Nanobody swaps against FliW

The target is flagellar assembly factor FliW from Clostridiaceae, with this sequence: MVIDSKFFGQIEAADEDIIYFEEGLLGLEDVKKFILVDIEGESSFKCLQSADSQEIAFIVISPWEVEEGYQVDIDDEELITLQDNDLSDIFIYSIVTLSQDKMTANLIGPIILNTKTKRGKQIVLNNSKYTTKHIIKYFAKKE

The starting binder is a nanobody, numbered sequentially along its chain rather than by an antibody scheme: QVQLQESGGGLVQAGGSLRLSCAASGNFLLGLAMGWYRQAPGKEREFVAAIFINGEKSYADSVKGRFTISRDNAKNTVYLQMNSLKPEDTAVYYCASIFVDYWGQGTQVTVSS

Predicted starting complex, target first:
């Protein structure tokens, strides 16, 4: 199948590449189908592109790449939405955003993907020592 | 190799508008993040605007609401639309590929009273 992206053009995808977010994302509950797209020249960042809305895409990164001691507890009820497989099938991403002169990661609201069932969910950490704007990079050069 | 070429600078009266362009050439594809920076004489280079490959944008507070960054991936070009220009916007403006740390040579913008 072909997925249109305003940012990547036409993306060839198999049906098994589609990740289903039954509850969507926070603030985008009606957008439920995504594909994870590699970004040319980047090994750490990926793009989570809506399969149905060509103008909706998120830049994501593994939170452990920006916070080595990152901890996430996934409740059993959250695993049910992911069609409950063992944790070895779980991958976790943080949404990356721009904030003035900084690139930041939302470490409080990670995206949980089950790679076996192709299901995804965004959760909000309850007892978080994290921030929604964890700094990855300043755009201005430090002297 | 990557070449970034800025254009569109010049002299403009306060309250006026300019559109800067930054064309990338060679085998360079606009990367994850492109940006505009500026440097006035005797001052440090400062961030103006950034744009992600997914179209997300960010601005310095001093230009928010007046400047708009955009990118056209098919034309391999980044733009900075500058409206309601003020004398304090006078600077050399640089286009940059943020993660590769590569910069153009800059274009002068001068805003007169």
């Amino acid at each position: 199948m072909v997925i249109d992206s305003k940012f990547f053009g036409q993306i060839e995808a198999a049906d098994e590449d589609i990740i289903y977010f039954e509850e969507g994302l926070l603030g985008l509950e009606d957008v439920k189908k995504f594909i994870l797209v590699d970004i040319e020249g980047e090994s750490s960042f990926k793009c989570l592109q809506s399969a149905d809305s060509q103008e909706i895409a998120f830049i994501v990164i593994s939170p452990w790449e920006v916070e080595e001691g990152y901890q996430v507890d996934i409740d059993d009820e959250e695993l049910i939405t992911l069609q409950d497989n063992d944790l070895s099938d779980i991958f976790i991403y943080s949404i990356v955003t721009l904030s003035q002169d900084k690139m930041t990661a939302n470490l409080i609201g990670p995206i949980i993907l089950n790679t076996k069932t192709k299901r995804g969910k965004q959760i909000v950490l309850n007892n978080s020592k994290y921030t929604t704007k964890h700094i990855i990079k300043y755009f201005a050069k430090k002297e | 190799q990557v070449q970034l070429q800025e254009s569109g600078g010049g002299l403009v009266q306060a309250g006026g508008s300019l559109r800067l362009s930054c064309a990338a050439s060679g085998n360079f594809l606009l990367g994850l993040a492109m940006g505009w920076y500026r440097q006035a004489p005797g001052k440090e280079r400062e961030f103006v605007a950034a744009i992600f490959i997914n179209g997300e944008k960010s601005y310095a507070d001093s230009v928010k609401g007046r400047f708009t960054i955009s990118r056209d991936n098919a034309k391999n070009t980044v733009y900075l639309q500058m409206n309601s220009l003020k004398p304090e916007d006078t600077a050399v403006y640089y286009c940059a590929s943020i993660f590769v740390d590569y910069w153009g040579q800059g274009t002068q913008v001068t805003v007169s009273s």

All structures and binding effects described here are computed predictions, not measurements.

Explain whether the N54H variant, changed in CDR2, gains or loses predicted affinity compared with the starting design. It loses a great deal of predicted affinity. The binder's N54 rests against the target's F7 and I59 and hydrogen-bonds to the backbone of target A57. With histidine there, no reliable bound arrangement emerges. The likely reading is that a short amide suits this spot, while a bulkier ring cannot make the same bond in the same space. The starting design remains the running best.

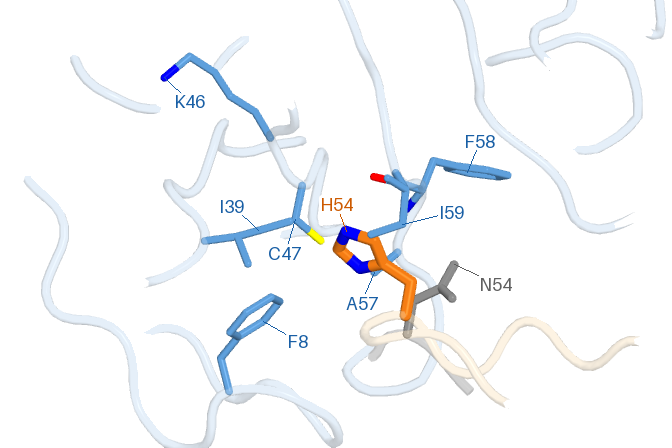
N54H, laid onto the earlier design's pose near target F8, I39, A57 and I59, with the old side chain gray, the new one orange and the target's residues blue. Throughout, dashed lines are the polar contacts of just the one model drawn; the text goes by what most predictions agree on, which may be fewer bonds.

Would you expect F52W, also in CDR2, to help this binder engage the target? No, it is predicted to hinder engagement severely. The binder's F52 lies on the target's V96, T97, L98 and M103, a largely nonpolar stretch of strand. Tryptophan is hydrophobic too, but the variant cannot be placed on the target with confidence. Its double ring probably needs more room than this patch offers, and the swap is dropped.

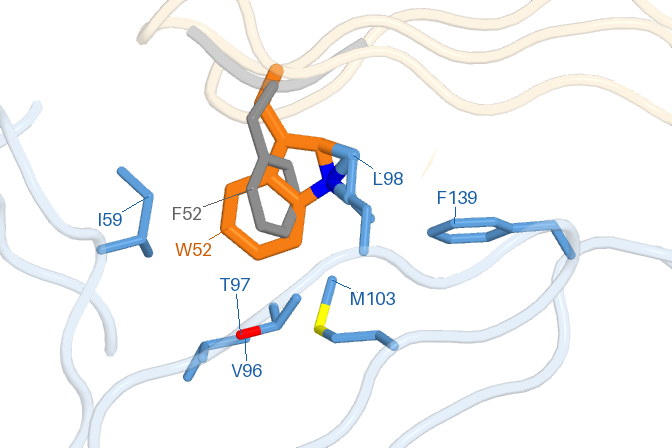
F52W beside target I59, V96, T97, L98 and M103.

Would S58W in CDR2 be a step backward for this binder? Yes, predicted binding worsens sharply. The binder's S58 sits against target L98 and Q100 and hydrogen-bonds to the Q100 backbone. The tryptophan variant has no dependable pose, so its contacts are unknown. A small polar residue can approach a backbone closely, and a large ring plausibly prevents that approach. Serine stays.

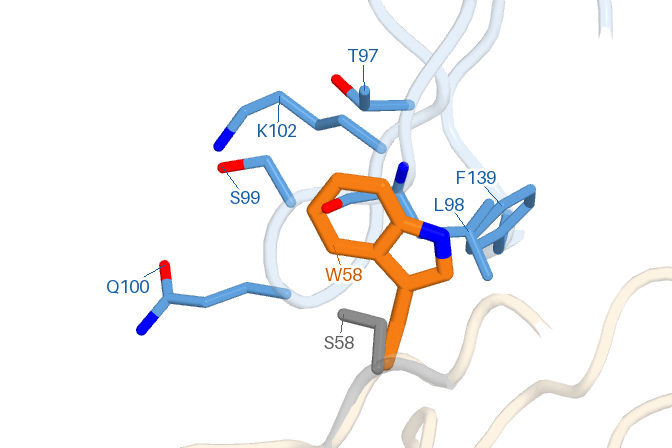
S58W, laid onto the earlier design's pose near target T97, L98, S99 and Q100.

True or false: the L32V variant, changed in CDR1, is predicted to bind less tightly than the running best. False; it is predicted to bind more tightly. The binder's L32 touches target E42, F45 and I59, whereas valine keeps only E42, and the whole binder shifts. Its framework residues Y37 and F47 leave target F139. Binder Y37 now lies against target D101 and hydrogen-bonds to it, and binder A50 reaches target L98. The shorter side chain may let the nanobody settle into a better overall position, despite touching less itself. L32V becomes the running best.

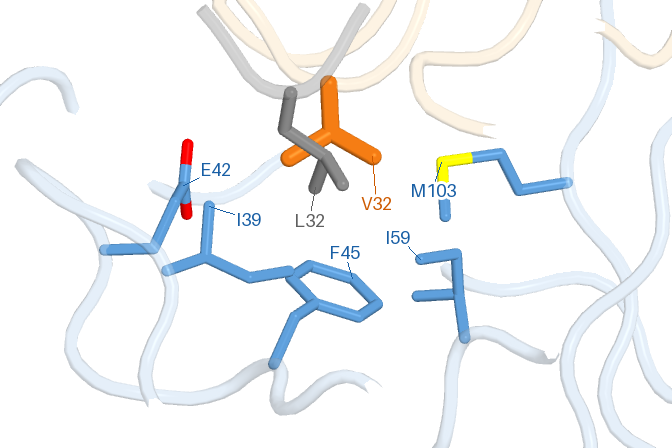
L32V among target I39, E42, F45, I59 and M103.

Explain whether K57T/V100A, in CDR2 and CDR3, gains or loses predicted affinity compared with the running best. Neither; computed affinity is essentially conserved. Binder position 57 only grazes target L98, as either lysine or threonine. The binder's V100 brushes target F139 and K141, and alanine makes no lasting contact. Both positions seem peripheral, and neither swap is kept.

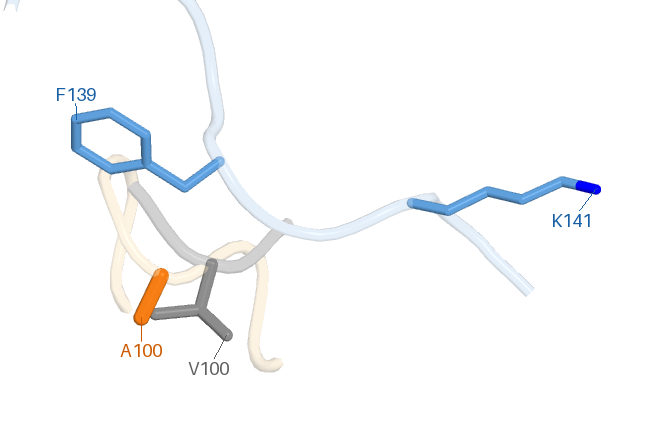
V100A near target F139 and K141.

Would you expect F99Y in CDR3 to help this binder engage the target? No, modelled engagement seems unaffected. The binder's F99 lies against target F45 and M103. Tyrosine retains these and adds I136, but its hydroxyl forms no hydrogen bond with the target. The ring appears to do much the same job either way, and the running best keeps phenylalanine.

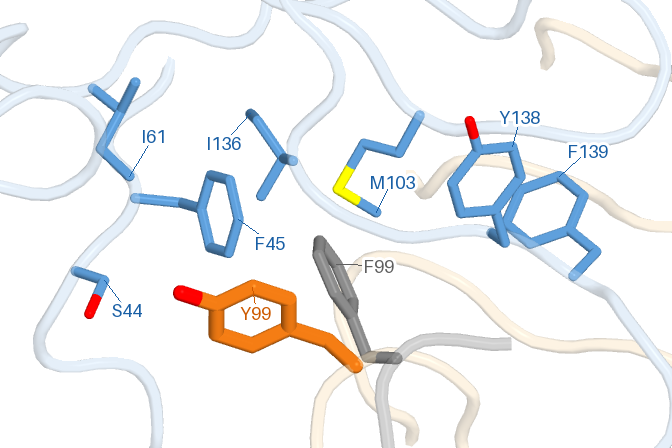
F99Y among target F45, M103, I136 and Y138.

Would V100Y in CDR3 be a step backward for this binder? No, the prediction is more like standing still. Where valine skims target F139 and K141, tyrosine reaches target E42, resting on it and forming a hydrogen bond. The backbone of binder V32 also bonds to E42. These additions bring no clear benefit, perhaps because an exposed glutamate is already well served by water. The swap is set aside.

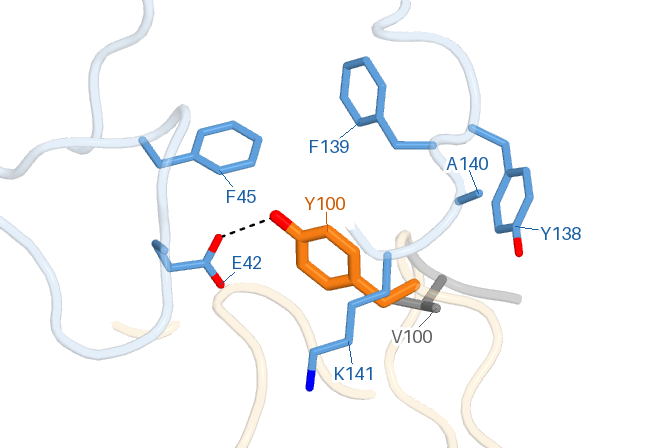
V100Y with target E42, F139 and K141.

True or false: the G55L variant, changed in CDR2, is predicted to bind less tightly than the running best. True, its predicted binding is weaker. The binder's G55 hardly meets target F7, and leucine makes firm contact with that ring. However, binder N54 loses target I59, and binder E56 loses target T97. Glycine permits backbone angles that other residues resist, so replacing it may distort the loop and pull its neighbours away. Glycine stays.

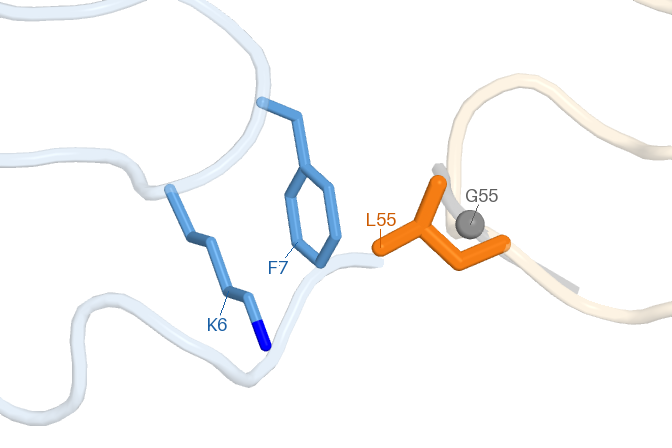
G55L next to target K6 and F7.

Explain whether I51V in CDR2 gains or loses predicted affinity compared with the running best. Neither; predicted affinity holds about level. Both isoleucine and valine make only glancing contact with target L98. Trimming one carbon from a side chain so little involved apparently changes little, and the swap is not carried forward.

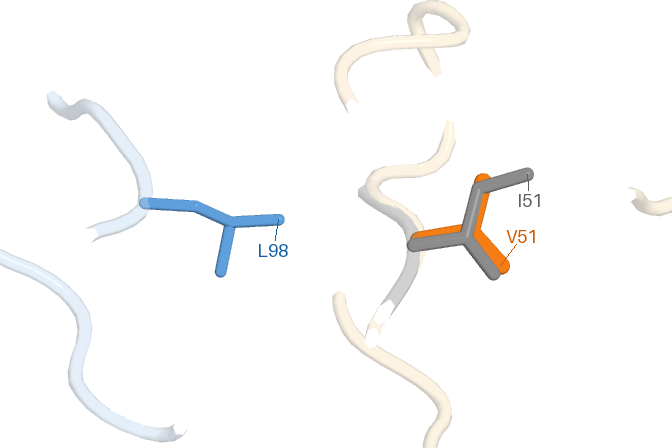
I51V near target L98.

Would you expect F52L in CDR2 to help this binder engage the target? Yes, it is predicted to help greatly. In the running best, binder F52 touches target I59, V96, T97, L98 and M103. Leucine keeps T97, L98 and M103, so the gain does not come from wider contact. Together with the tryptophan result, this suggests a cramped nonpolar site where a smaller, flexible side chain fits more comfortably than a rigid ring. F52L joins L32V in the running best.

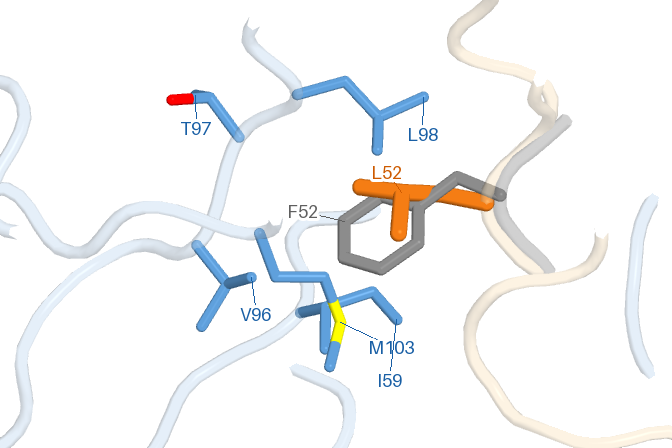
F52L against target I59, V96, T97, L98 and M103.

Would L52I/I53V, both in CDR2, be a step backward for this binder? Yes, computed binding worsens. Isoleucine at binder position 52 holds target L98 but gives up T97 and M103. Valine at 53 holds target F8 and I59 but no longer reaches I39. Binder V32 picks up target M103, while the backbone of binder Y59 loses its hydrogen bond to target Q100. Earlier branching at 52 and shorter reach at 53 could each loosen the fit, and this step cannot separate them. Both are dropped.

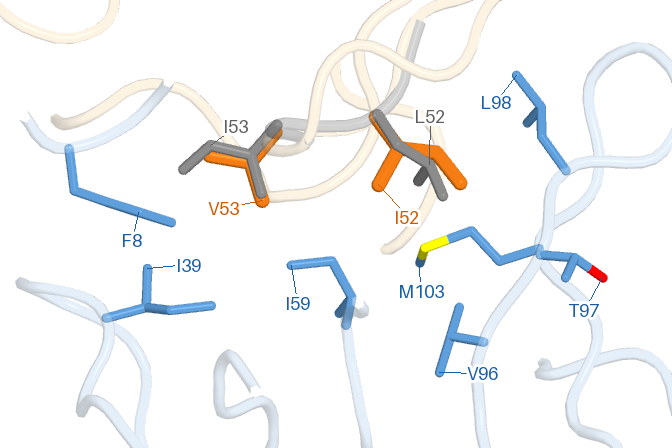
L52I/I53V among target F8, I39, I59, T97, L98 and M103.

True or false: the D101E variant, changed in the binder's CDR3, is predicted to bind less tightly than the running best. False; predicted binding is roughly equal. The binder's D101 rests on target Y138, while the longer glutamate only brushes Y138 and A140. The charge is preserved, and the loosened contact seems to matter little. Aspartate stays.

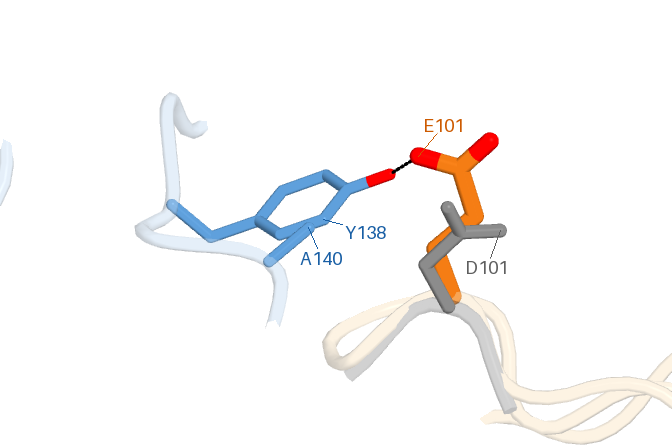
Binder D101E near target Y138 and A140.

Explain whether A33L/F99Y, in CDR1 and CDR3, gains or loses predicted affinity compared with the running best. It gains predicted affinity. The binder's A33 touches only target M103, and leucine extends to L98 and K102 as well, while binder L52 lets go of L98. At binder position 99, phenylalanine lies on target F45, M103 and I136. Tyrosine leaves F45, adds K137 and Y138, and hydrogen-bonds to the backbones of M103 and I136.

Fuller nonpolar packing and a satisfied hydroxyl could both contribute. F99Y alone made no clear difference in an earlier design, but A33L is never tried alone, so the credit belongs to the pair. Both enter the running best.

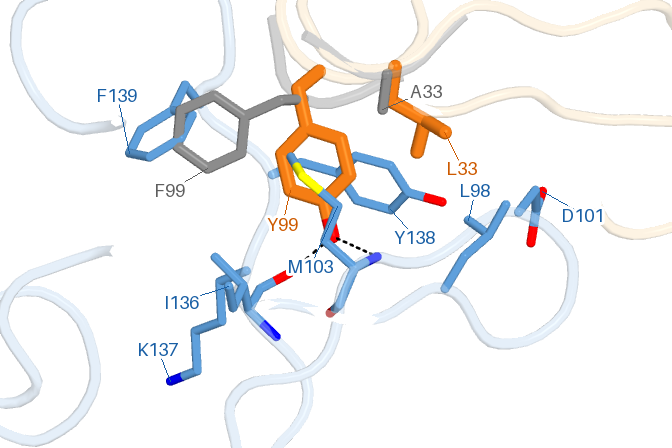
A33L/F99Y with target L98, M103, I136, K137 and Y138.

Would you expect E56H in CDR2 to help this binder engage the target? No, it should hinder engagement, according to the prediction. The binder's E56 lies along target T97 and L98 and hydrogen-bonds to the L98 backbone. Histidine loses that bond and scarcely reaches L98, while binder L52 trades target I59 for L98. Glutamate's flexible chain and carboxylate probably suit this strand better than a ring does, and E56 is retained.

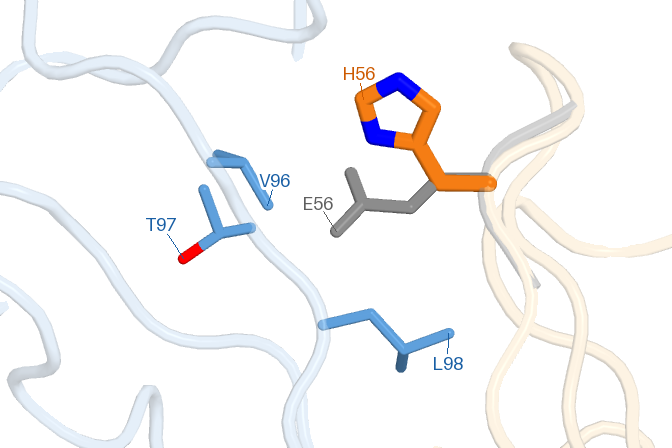
E56H beside target V96, T97 and L98.

Would S58D in CDR2 be a step backward for this binder? No, modelled binding stays about where it is. Like serine, aspartate sits against target L98 and Q100 and bonds to the Q100 backbone. Nearby, binder L52 exchanges target I59 for T97 and L98. The site seems to accept another small polar residue, even a charged one, but the running best keeps serine.

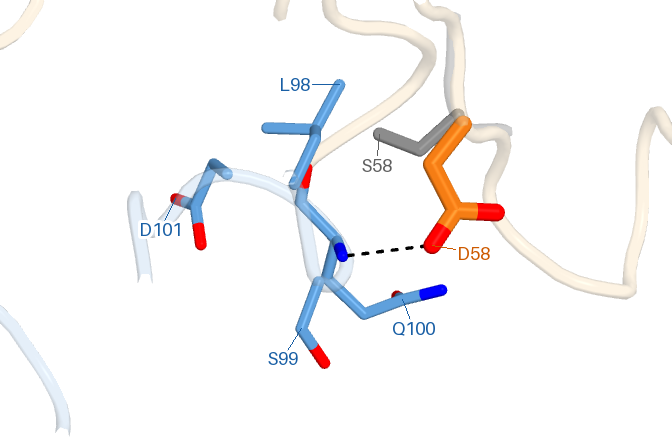
S58D with target L98, S99, Q100 and D101.

True or false: the L29Y variant, changed in CDR1, is predicted to bind less tightly than the running best. False; the two are expected to bind about equally. Leucine and tyrosine both lean on target E40, and the hydroxyl adds no bond to the target. This loop contact appears indifferent to the extra bulk, and the swap is not kept.

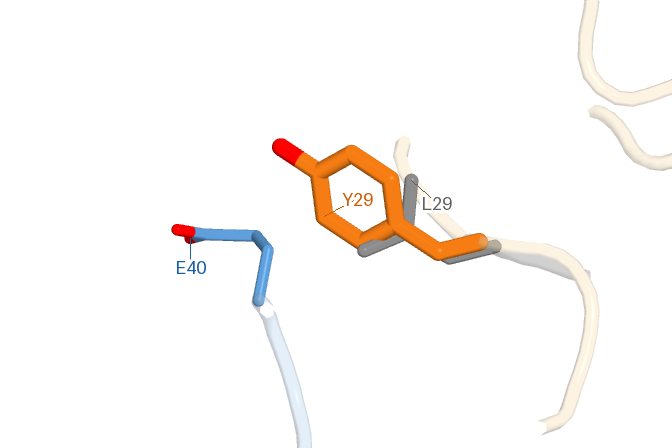
L29Y next to target E40.

Explain whether G55R/S58Y, both in CDR2, gains or loses predicted affinity compared with the running best. It loses predicted affinity by a wide margin. Unlike glycine, arginine presses on target F7 and hydrogen-bonds to the backbone of target K6. Tyrosine still touches target L98 and Q100 but lacks serine's bond to the Q100 backbone. Binder N54 gains target F7 but stops resting on A57, binder I53 loses target I39, and binder F47 loses target Q100. Larger residues fared poorly at each position earlier, so either swap or both may be unseating the loop. Neither is kept.

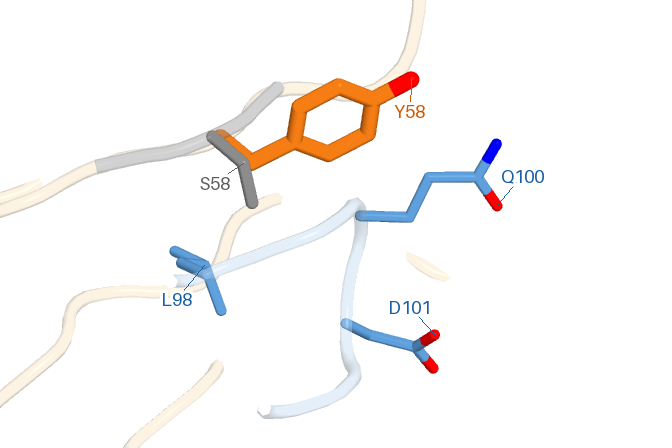
S58Y beside target L98, Q100 and D101.

The best design overall carries L32V, A33L, F52L and F99Y. It has a confidently modelled interface and is predicted to bind far better than the starting design. Its sequence is: QVQLQESGGGLVQAGGSLRLSCAASGNFLLGVLMGWYRQAPGKEREFVAAILINGEKSYADSVKGRFTISRDNAKNTVYLQMNSLKPEDTAVYYCASIYVDYWGQGTQVTVSS

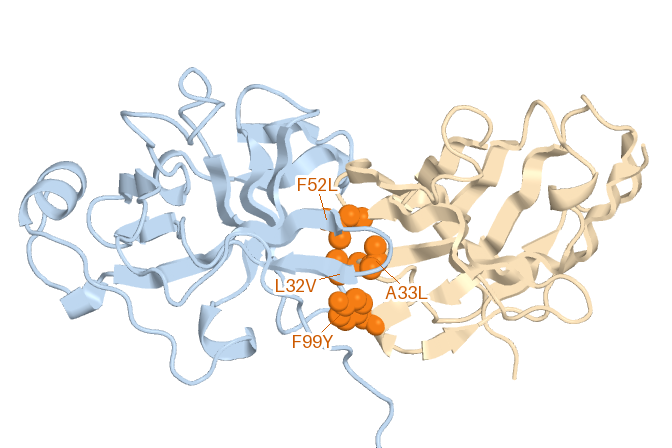
The whole final complex, with the target pale blue, the binder pale orange and the side chains that differ from the start as orange spheres.

The predictions suggest that FliW wants a closely fitted CDR2. They favor leucine over an aromatic ring at binder position 52, against target I59 and M103, alongside I53 on target F8, I39 and I59. They favor polar side chains that can reach the target's backbone: binder N54 to A57, E56 to L98, and serine or aspartate at 58 to Q100. Binder position 55 does best as glycine.

Around that loop, the predictions favor valine over leucine at binder position 32, near target E42 and F45. They also favor the pairing of binder L33, on target L98 and M103, with binder Y99, bonded to the backbones of target M103 and I136. Framework residues contribute contacts too, with binder Y37 bonded to target D101 and binder N73 to the backbone of target F7, though neither is varied here.

Binder positions 29, 51, 57, 100 and 101 tolerate the swaps tried, with no clear predicted gain. What the predictions disfavor is bulky rings at 52, 54, 56 and 58, the L52I/I53V pair, and new contacts that come at the expense of CDR2's existing fit.